Interviewer: The target is an HPt domain-containing protein from Mariniradius.

Its sequence is: MSTNPPPVNFDRVEEMAEGDADFRAELISALFKSLSELKEKYLEGAEKHDLEILSQIRHKVKPALALFEIQTVESIIQEGKQILQNQGFGEAFLEHLAQFLDAIDDAVAVVEAELGNTPEA

The starting minibinder is: PISIEKLLRRIEAFFYIQLINGSDEDAREEFEAAIKLLEEVIEENEDSSELVERFIKRLEEAQDWLEEVMKDD

Backbone model:
Amino acid sequence: MSTNPPPVNFDRVEEMAEGDADFRAELISALFKSLSELKEKYLEGAEKHDLEILSQIRHKVKPALALFEIQTVESIIQEGKQILQNQGFGEAFLEHLAQFLDAIDDAVAVVEAELGNTPEA
Amino acid sequence: PISIEKLLRRIEAFFYIQLINGSDEDAREEFEAAIKLLEEVIEENEDSSELVERFIKRLEEAQDWLEEVMKDD
């Protein structure tokens, strides 16, 4: 069984939405799009060894990761930045990339499930 | 009274959605424009001024928060 604490803090979503189901869905949809773009661009930058793609997507997603307290993903991409600065695209970065994939897939799946399970409450 | 509060909440939610999307470098300009609009609402609606002032403070805090988050880049 996958042992996952929630990778996304939905308490922040509930606070902002304050019971408005339409706003809640809009926030979750926006988060899903942001995390999906992070995954796509991070993998693209990693595959192409393109530091600028990686830097741009790290910059672009910072507000979403911080606002919803997605600290695991935020920490992992900061570690990747340090690995690239110190060691470049090598074995350590490949190990980091596996961790990133694991974390981002968990976050995307949780957000997608929340979006697809329209609010019943 | 309900419609004004609900309108202000929708404005606040809109700004957070813009922040989450990160796709528009104009998010900062959107914050500034919204604050100016809310200040005009205060001038025109004394009965709602305390409610609107609280929302302005929340938007200014969000802007300050955004600056702090982006400072490391």

All structures and binding effects here are computed estimates, untested by experiment.

Is the binder mutant Tyr16→Leu/Ile20→Leu/Asp73→Ser bad news for binding?

Designer: Yes, predicted binding worsens, so the starting design remains the running best. In it, binder Tyr16 rests against target Met16 and Leu67, Ile20 meets target Ala30, Leu67 and Phe68, and Asp73 forms a salt bridge with target Lys62. The mutant cannot be placed reliably. Losing the ring, the isoleucine's shape or the charge could each matter.

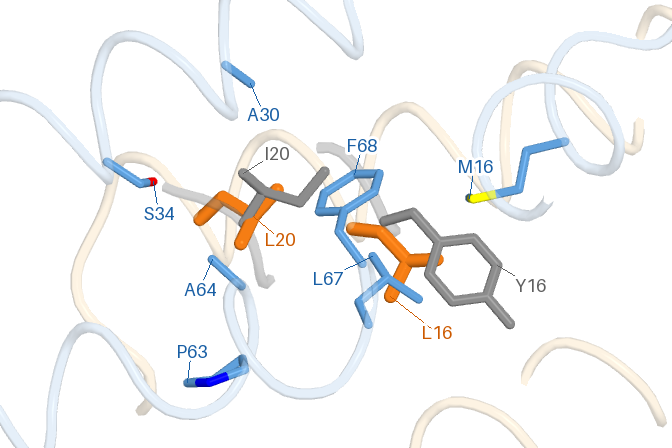
Ile20→Leu and Tyr16→Leu, old side chains gray and new ones orange, with target residues including Met16, Ala30, Leu67 and Phe68 in blue. Throughout, dashed lines are the polar contacts of just the one model drawn; the text goes by what most predictions agree on, which may be fewer bonds.

Interviewer: Describe the predicted consequence of Lys6→Ile/Arg9→Lys/Arg58→Val.

Designer: Decline. Binder Arg9 forms a salt bridge with target Glu18, which binder Arg58 grazes, while Lys6 has no regular partner. The mutant's position is uncertain, but removing positive charge near that acidic loop may hurt.

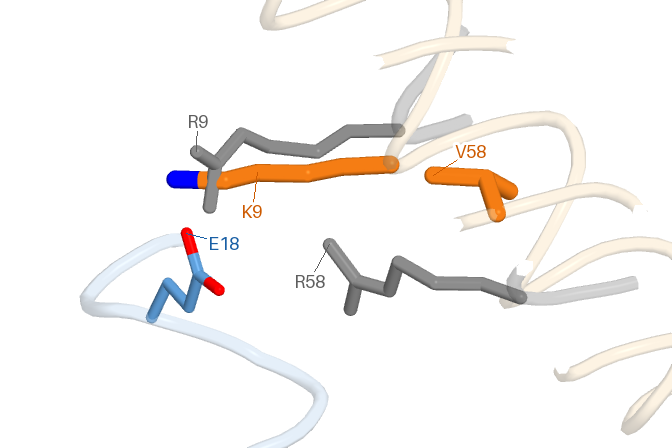
Arg9→Lys and Arg58→Val beside target Glu18, overlaid on the earlier pose.

Interviewer: Does Lys6→Gln/Ile20→Val/Asp73→Asn improve complementarity with the target?

Designer: No, modelled binding worsens, and no clear arrangement emerges. Valine offers less bulk to target Ala30, Leu67 and Phe68, and asparagine lacks the charge that pairs with target Lys62. No single replacement can be blamed.

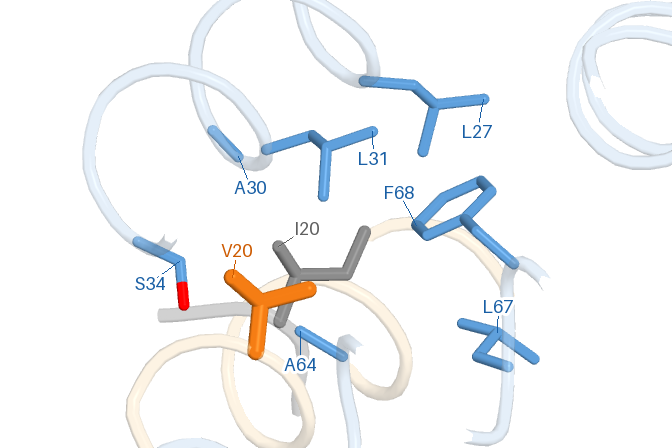
Ile20→Val overlaid on the earlier pose, near target Ala30, Leu67 and Phe68.

Interviewer: Is the mutant with only Arg9→Lys a better binder than the running best?

Designer: No, they are predicted to be on par, and arginine stays. Lysine keeps the positive charge, which may suffice for target Glu18, though the mutant's placement is too doubtful to show a salt bridge.

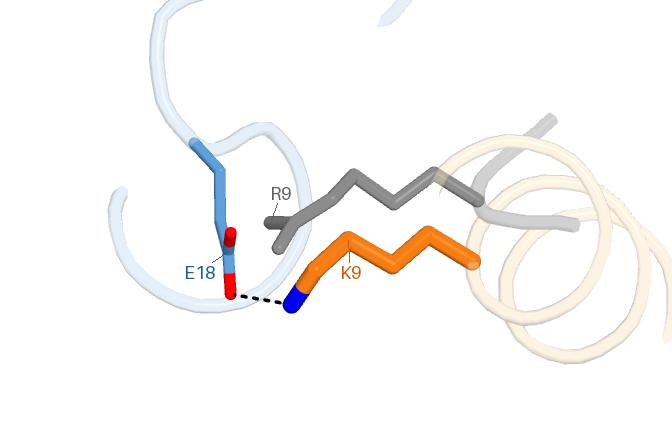
Arg9→Lys beside target Glu18.

Interviewer: Is Ala13→Leu/Ile20→Phe bad news for binding?

Designer: No, the prediction is very good news, and this becomes the running best. Both positions lie on the binder's first helix. Ala13 touches only target Phe23, whereas leucine also reaches Glu26 and Leu27. Phe20 keeps isoleucine's partners and adds target Leu27, Pro63 and Ala64. Nearby, binder Leu19 gains target Pro63 and binder Asn21 hydrogen-bonds to the target's Ala30 backbone, though binder Ile17 loses target Glu26. The larger side chains probably fill this hydrophobic surface better, but their contributions cannot be separated.

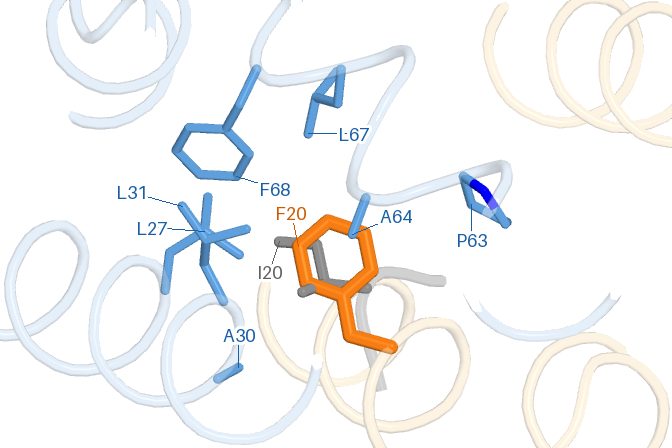
Ile20→Phe among target Leu27, Ala30, Leu31, Pro63, Ala64, Leu67 and Phe68.

Interviewer: What is predicted for Glu5→Lys?

Designer: Decline, and a large one. Binder Glu5 sits near the similarly charged target Glu18, so lysine might seem a natural fit. Yet the mutant has no dependable placement, and the contacts do not explain why.

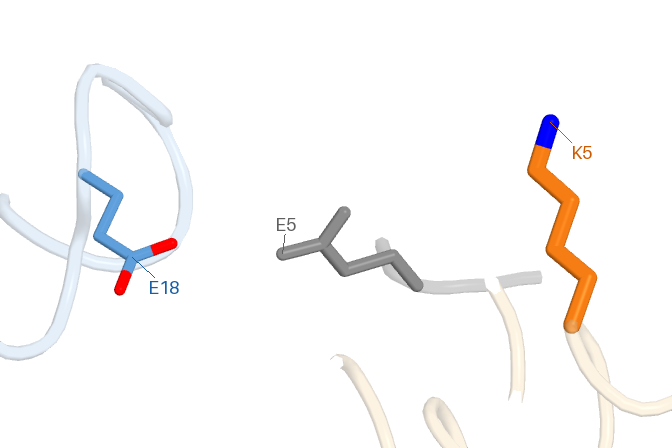
Glu5→Lys near target Glu18, overlaid on the earlier pose.

Interviewer: Does Asp24→Pro/Trp65→Phe/Asp72→Ser improve the fit?

Designer: No, computed binding worsens. Trp65, on the binder's third helix, spans target Pro63, Ala66 and Leu67, while phenylalanine reaches only Ala66. Binder Phe20 also loses target Pro63. Pro24 skims target His59 as aspartate does, and Ser72 gains a hydrogen bond to target Lys62. The lost packing plausibly outweighs that bond.

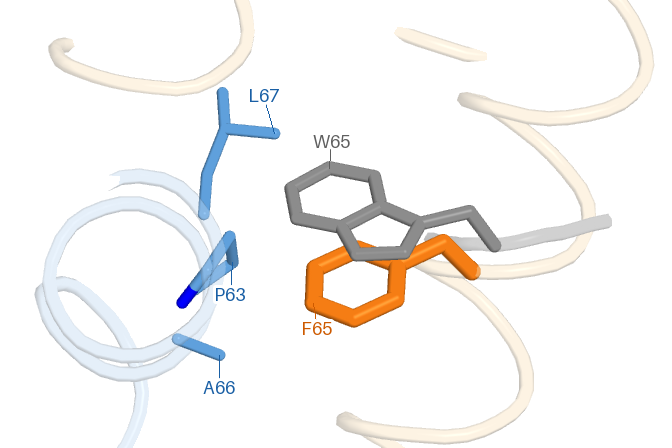
Trp65→Phe beside target Pro63, Ala66 and Leu67.

Interviewer: Is the Arg9→Leu/Gly22→Asp/Glu25→Asp version a better binder than the running best?

Designer: No, it is predicted to be far poorer, with no settled position. Leucine cannot reproduce Arg9's salt bridge to target Glu18. Binder Gly22, in a loop just brushing target Lys60, may supply needed flexibility, while Glu25 has no consistent target contact.

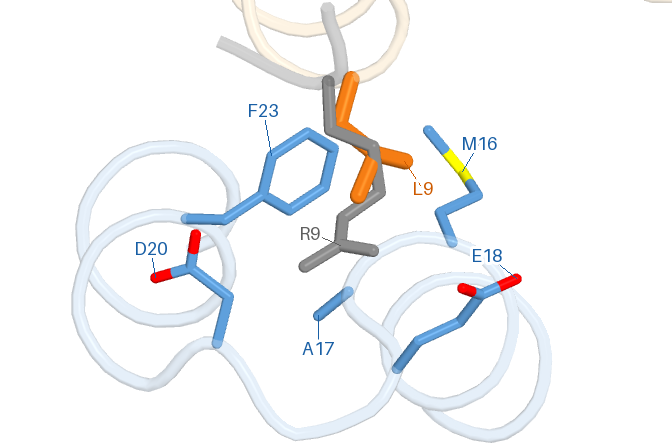
Arg9→Leu overlaid on the earlier pose, near target Glu18, Asp20 and Phe23.

Interviewer: Would Gly22→Ser/Glu39→Asn be bad news?

Designer: Yes, expected binding falls sharply, and the complex becomes uncertain. Binder Gly22 hardly meets the target and Glu39 has no lasting contact, so contacts explain little. Both mutants replacing Gly22 fare badly, suggesting the loop prefers glycine, but neither isolates it.

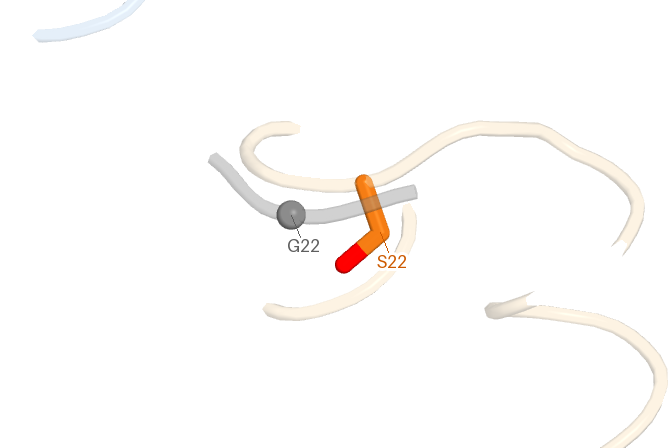
Gly22→Ser, with no target residue close enough to draw.

Interviewer: Give me a verdict on the predicted effect of Trp65→Phe/Met70→Leu.

Designer: Decline, a steep one. Binder Trp65 covers target Pro63, Ala66 and Leu67, and Met70 lies against target His59, Lys62 and Pro63. Shortening both may loosen the third helix's grip, although the mutant's contacts are unresolved.

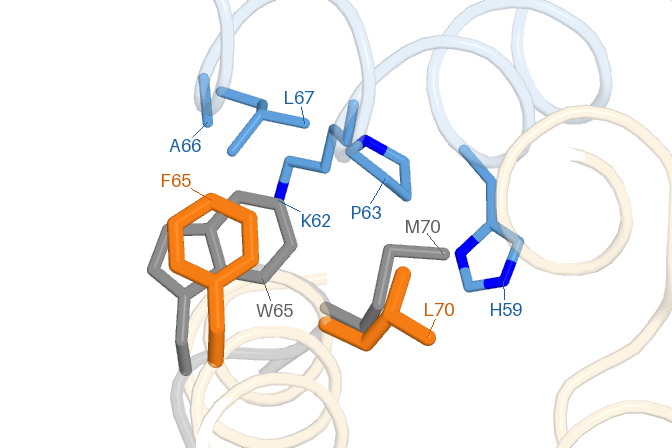
Trp65→Phe/Met70→Leu with target His59, Lys62, Pro63, Ala66 and Leu67.

Interviewer: Does Leu19→Val/Leu66→Phe/Met70→Leu improve complementarity?

Designer: Yes, predicted binding improves, making this the running best. Val19 and Phe66 both retain contact with target Pro63, and Leu70 keeps target His59 and Pro63 but releases Lys62. Binder Val69 now reaches that proline too, while some packing elsewhere goes, including binder Tyr16 against target Leu67. A snugger fit around the proline may explain the gain. Leu70 is evidently acceptable in this company, with Trp65 intact.

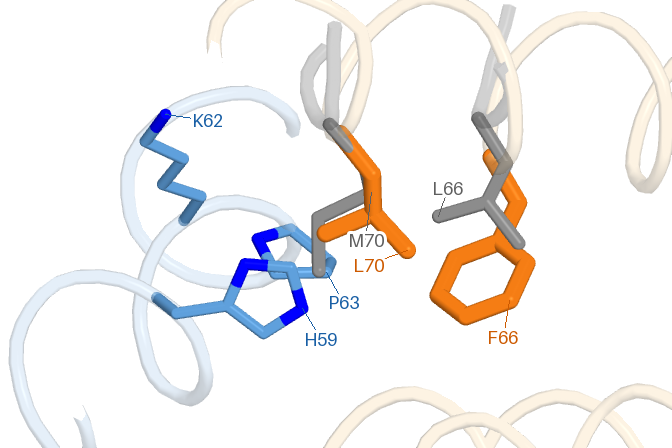
Met70→Leu and Leu66→Phe beside target His59, Lys62 and Pro63.

Interviewer: Does Glu12→Gln/Val69→Glu/Leu70→Tyr bind better than the running best?

Designer: No, it is modelled as much poorer, without a trustworthy placement. Binder Glu12 touches target Phe23, while Val69 and Leu70 gather around target Pro63. Glutamate brings charge to that nonpolar contact and tyrosine may crowd it, so either could be responsible.

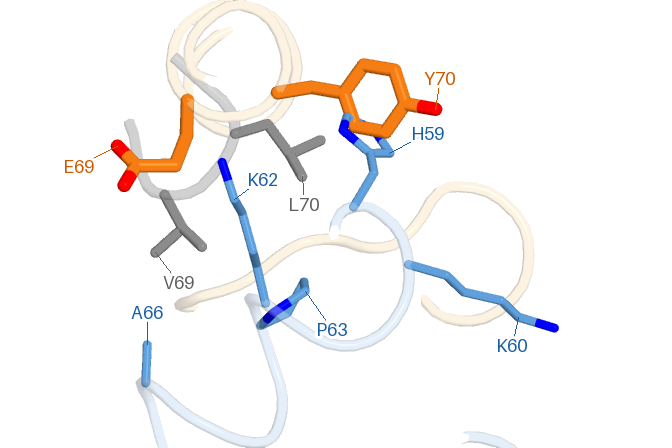
Val69→Glu and Leu70→Tyr overlaid on the earlier pose, near target His59, Lys62, Pro63 and Ala66.

Interviewer: Is Leu13→Asp bad news for binding?

Designer: Yes, the prediction is very bad news. Binder Leu13 nestles against target Phe23 and Glu26. The mutant's arrangement is unclear, but aspartate probably suits neither neighbor, covering the ring poorly and repelling the glutamate.

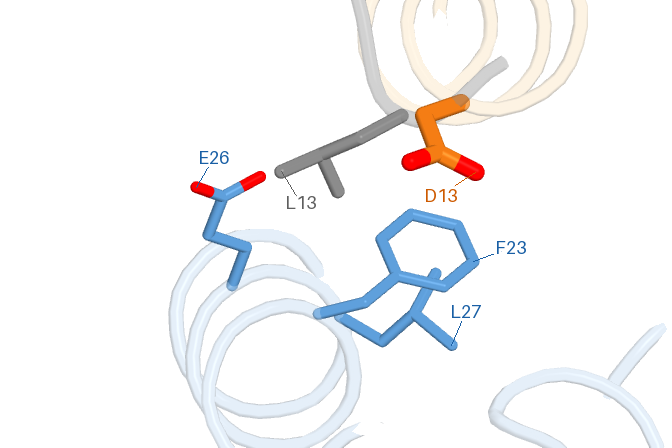
Leu13→Asp with target Phe23, Glu26 and Leu27.

Interviewer: Sum up the prediction for Arg9→Leu/Asp72→Ser.

Designer: Decline, by a wide margin. In the running best, Arg9 pairs with target Glu18 and hydrogen-bonds to the target backbone at Met16 and Ala17, whereas Asp72 only grazes target Lys62. Leucine's side chain can make none of those bonds, which is the likelier cause, though the mutant cannot be positioned with confidence.

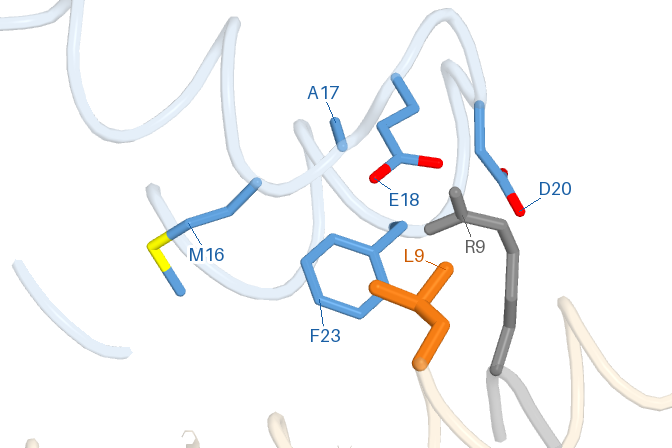
Arg9→Leu overlaid on the earlier pose, beside target Met16, Ala17 and Glu18.

Interviewer: Does Gly22→Asp/Asp73→Gln make the interface more complementary?

Designer: No, computed binding worsens greatly, leaving no well-defined complex. Binder Asp73 has no steady partner in the running best, so there is little direct contact to lose. Suspicion again falls on replacing the loop glycine, without proof.

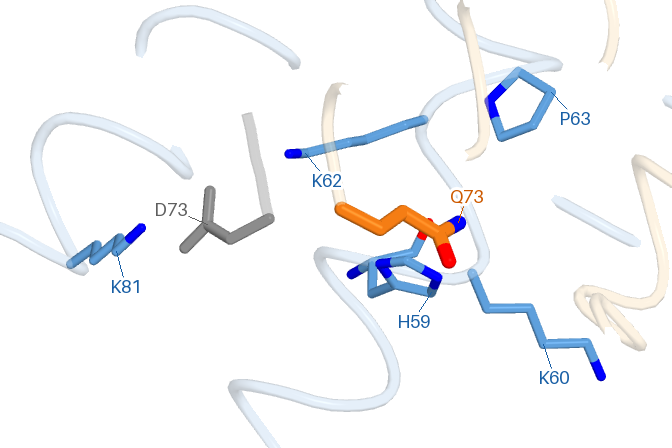
Asp73→Gln overlaid on the earlier pose, with target His59, Lys62 and Lys81.

Interviewer: Is Arg9→Leu/Glu12→Gln/Trp65→Phe a better binder than the running best?

Designer: No, it is expected to be far poorer, and its contacts are uncertain. It removes the charge facing target Glu18, alters a neighbor of target Phe23, and shrinks the ring over target Pro63 and Leu67. Every mutant with Leu9 or Phe65 loses ground, though always alongside other replacements.

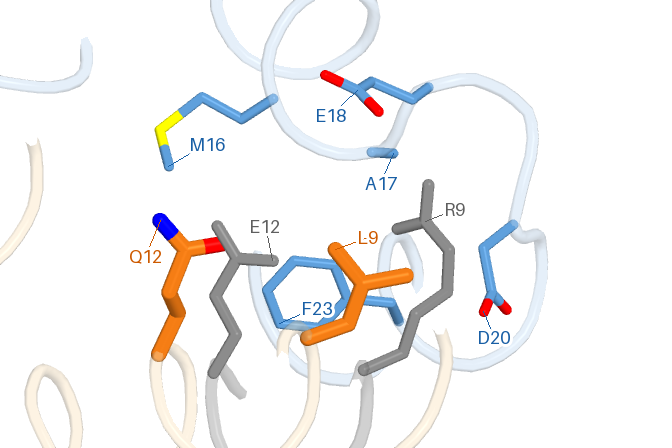
Arg9→Leu and Glu12→Gln near target Glu18, Asp20 and Phe23.

Interviewer: Is Glu12→Leu bad news for binding?

Designer: No, predicted binding improves greatly, and this becomes the running best. Curiously, Glu12 touches target Phe23, while leucine has no stable target contact. Elsewhere, binder Tyr16 regains target Leu67, binder Asn21 regains packing against target Ala30, and binder Arg58 hydrogen-bonds to the target's Met16 backbone, as Arg9 loses its backbone bonds. The benefit seems indirect, perhaps from removing negative charge near an acidic region or steadying the first helix.

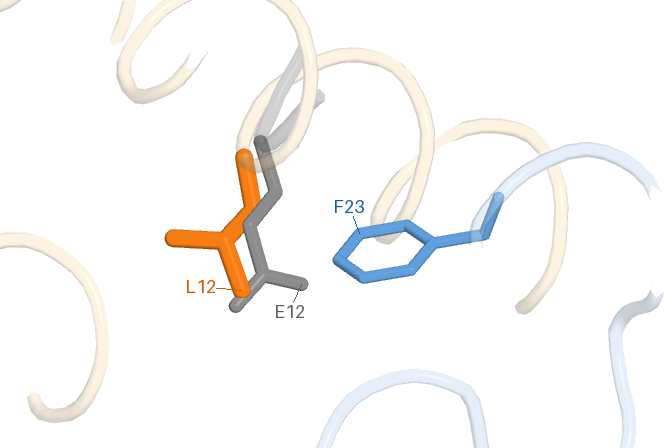
Glu12→Leu beside target Phe23.

Interviewer: Which design is best overall?

Designer: The one carrying Glu12→Leu/Ala13→Leu/Leu19→Val/Ile20→Phe/Leu66→Phe/Met70→Leu, which is predicted to bind far better than the start.

Its sequence is: PISIEKLLRRILLFFYIQVFNGSDEDAREEFEAAIKLLEEVIEENEDSSELVERFIKRLEEAQDWFEEVLKDD

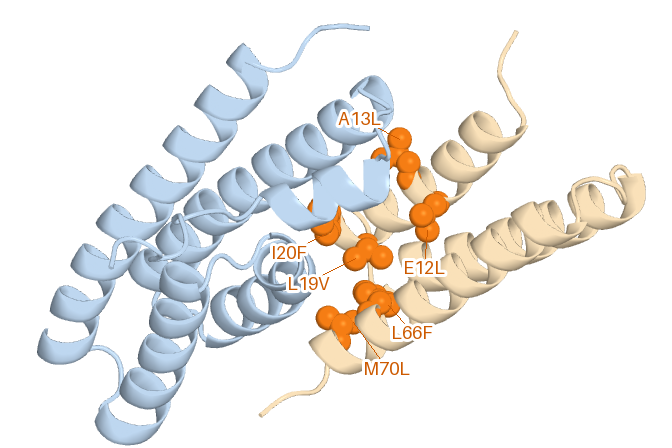
The final complex, target pale blue and binder pale orange, with side chains that differ from the start as orange spheres.

Interviewer: What does this target want from a binder?

Designer: The predictions favor a well-filled hydrophobic center. On the binder's first helix, that means leucine at 13 against target Phe23 and Leu27, tyrosine at 16 against target Met16 and Leu67, and phenylalanine at 20 reaching from target Leu27 to Phe68. Around target Pro63, they favor the binder's broad Trp65 ring with nonpolar Val19, Phe66, Val69 and Leu70.

At the acidic edge, they favor positive side chains. In the final model, binder Arg9 and Arg58 pair with target Glu18, binder Lys6 with target Asp20 and Asp22, and binder Arg10 with target Glu26. Leucine is preferred over glutamate at binder position 12, even without direct contact.

The clearest things to avoid in the binder are aspartate at 13 and lysine at 5. Less certainly, because the evidence comes from combined replacements, the predictions discourage removing the charge at 9, shrinking Trp65, replacing Gly22, or pairing glutamate at 69 with tyrosine at 70.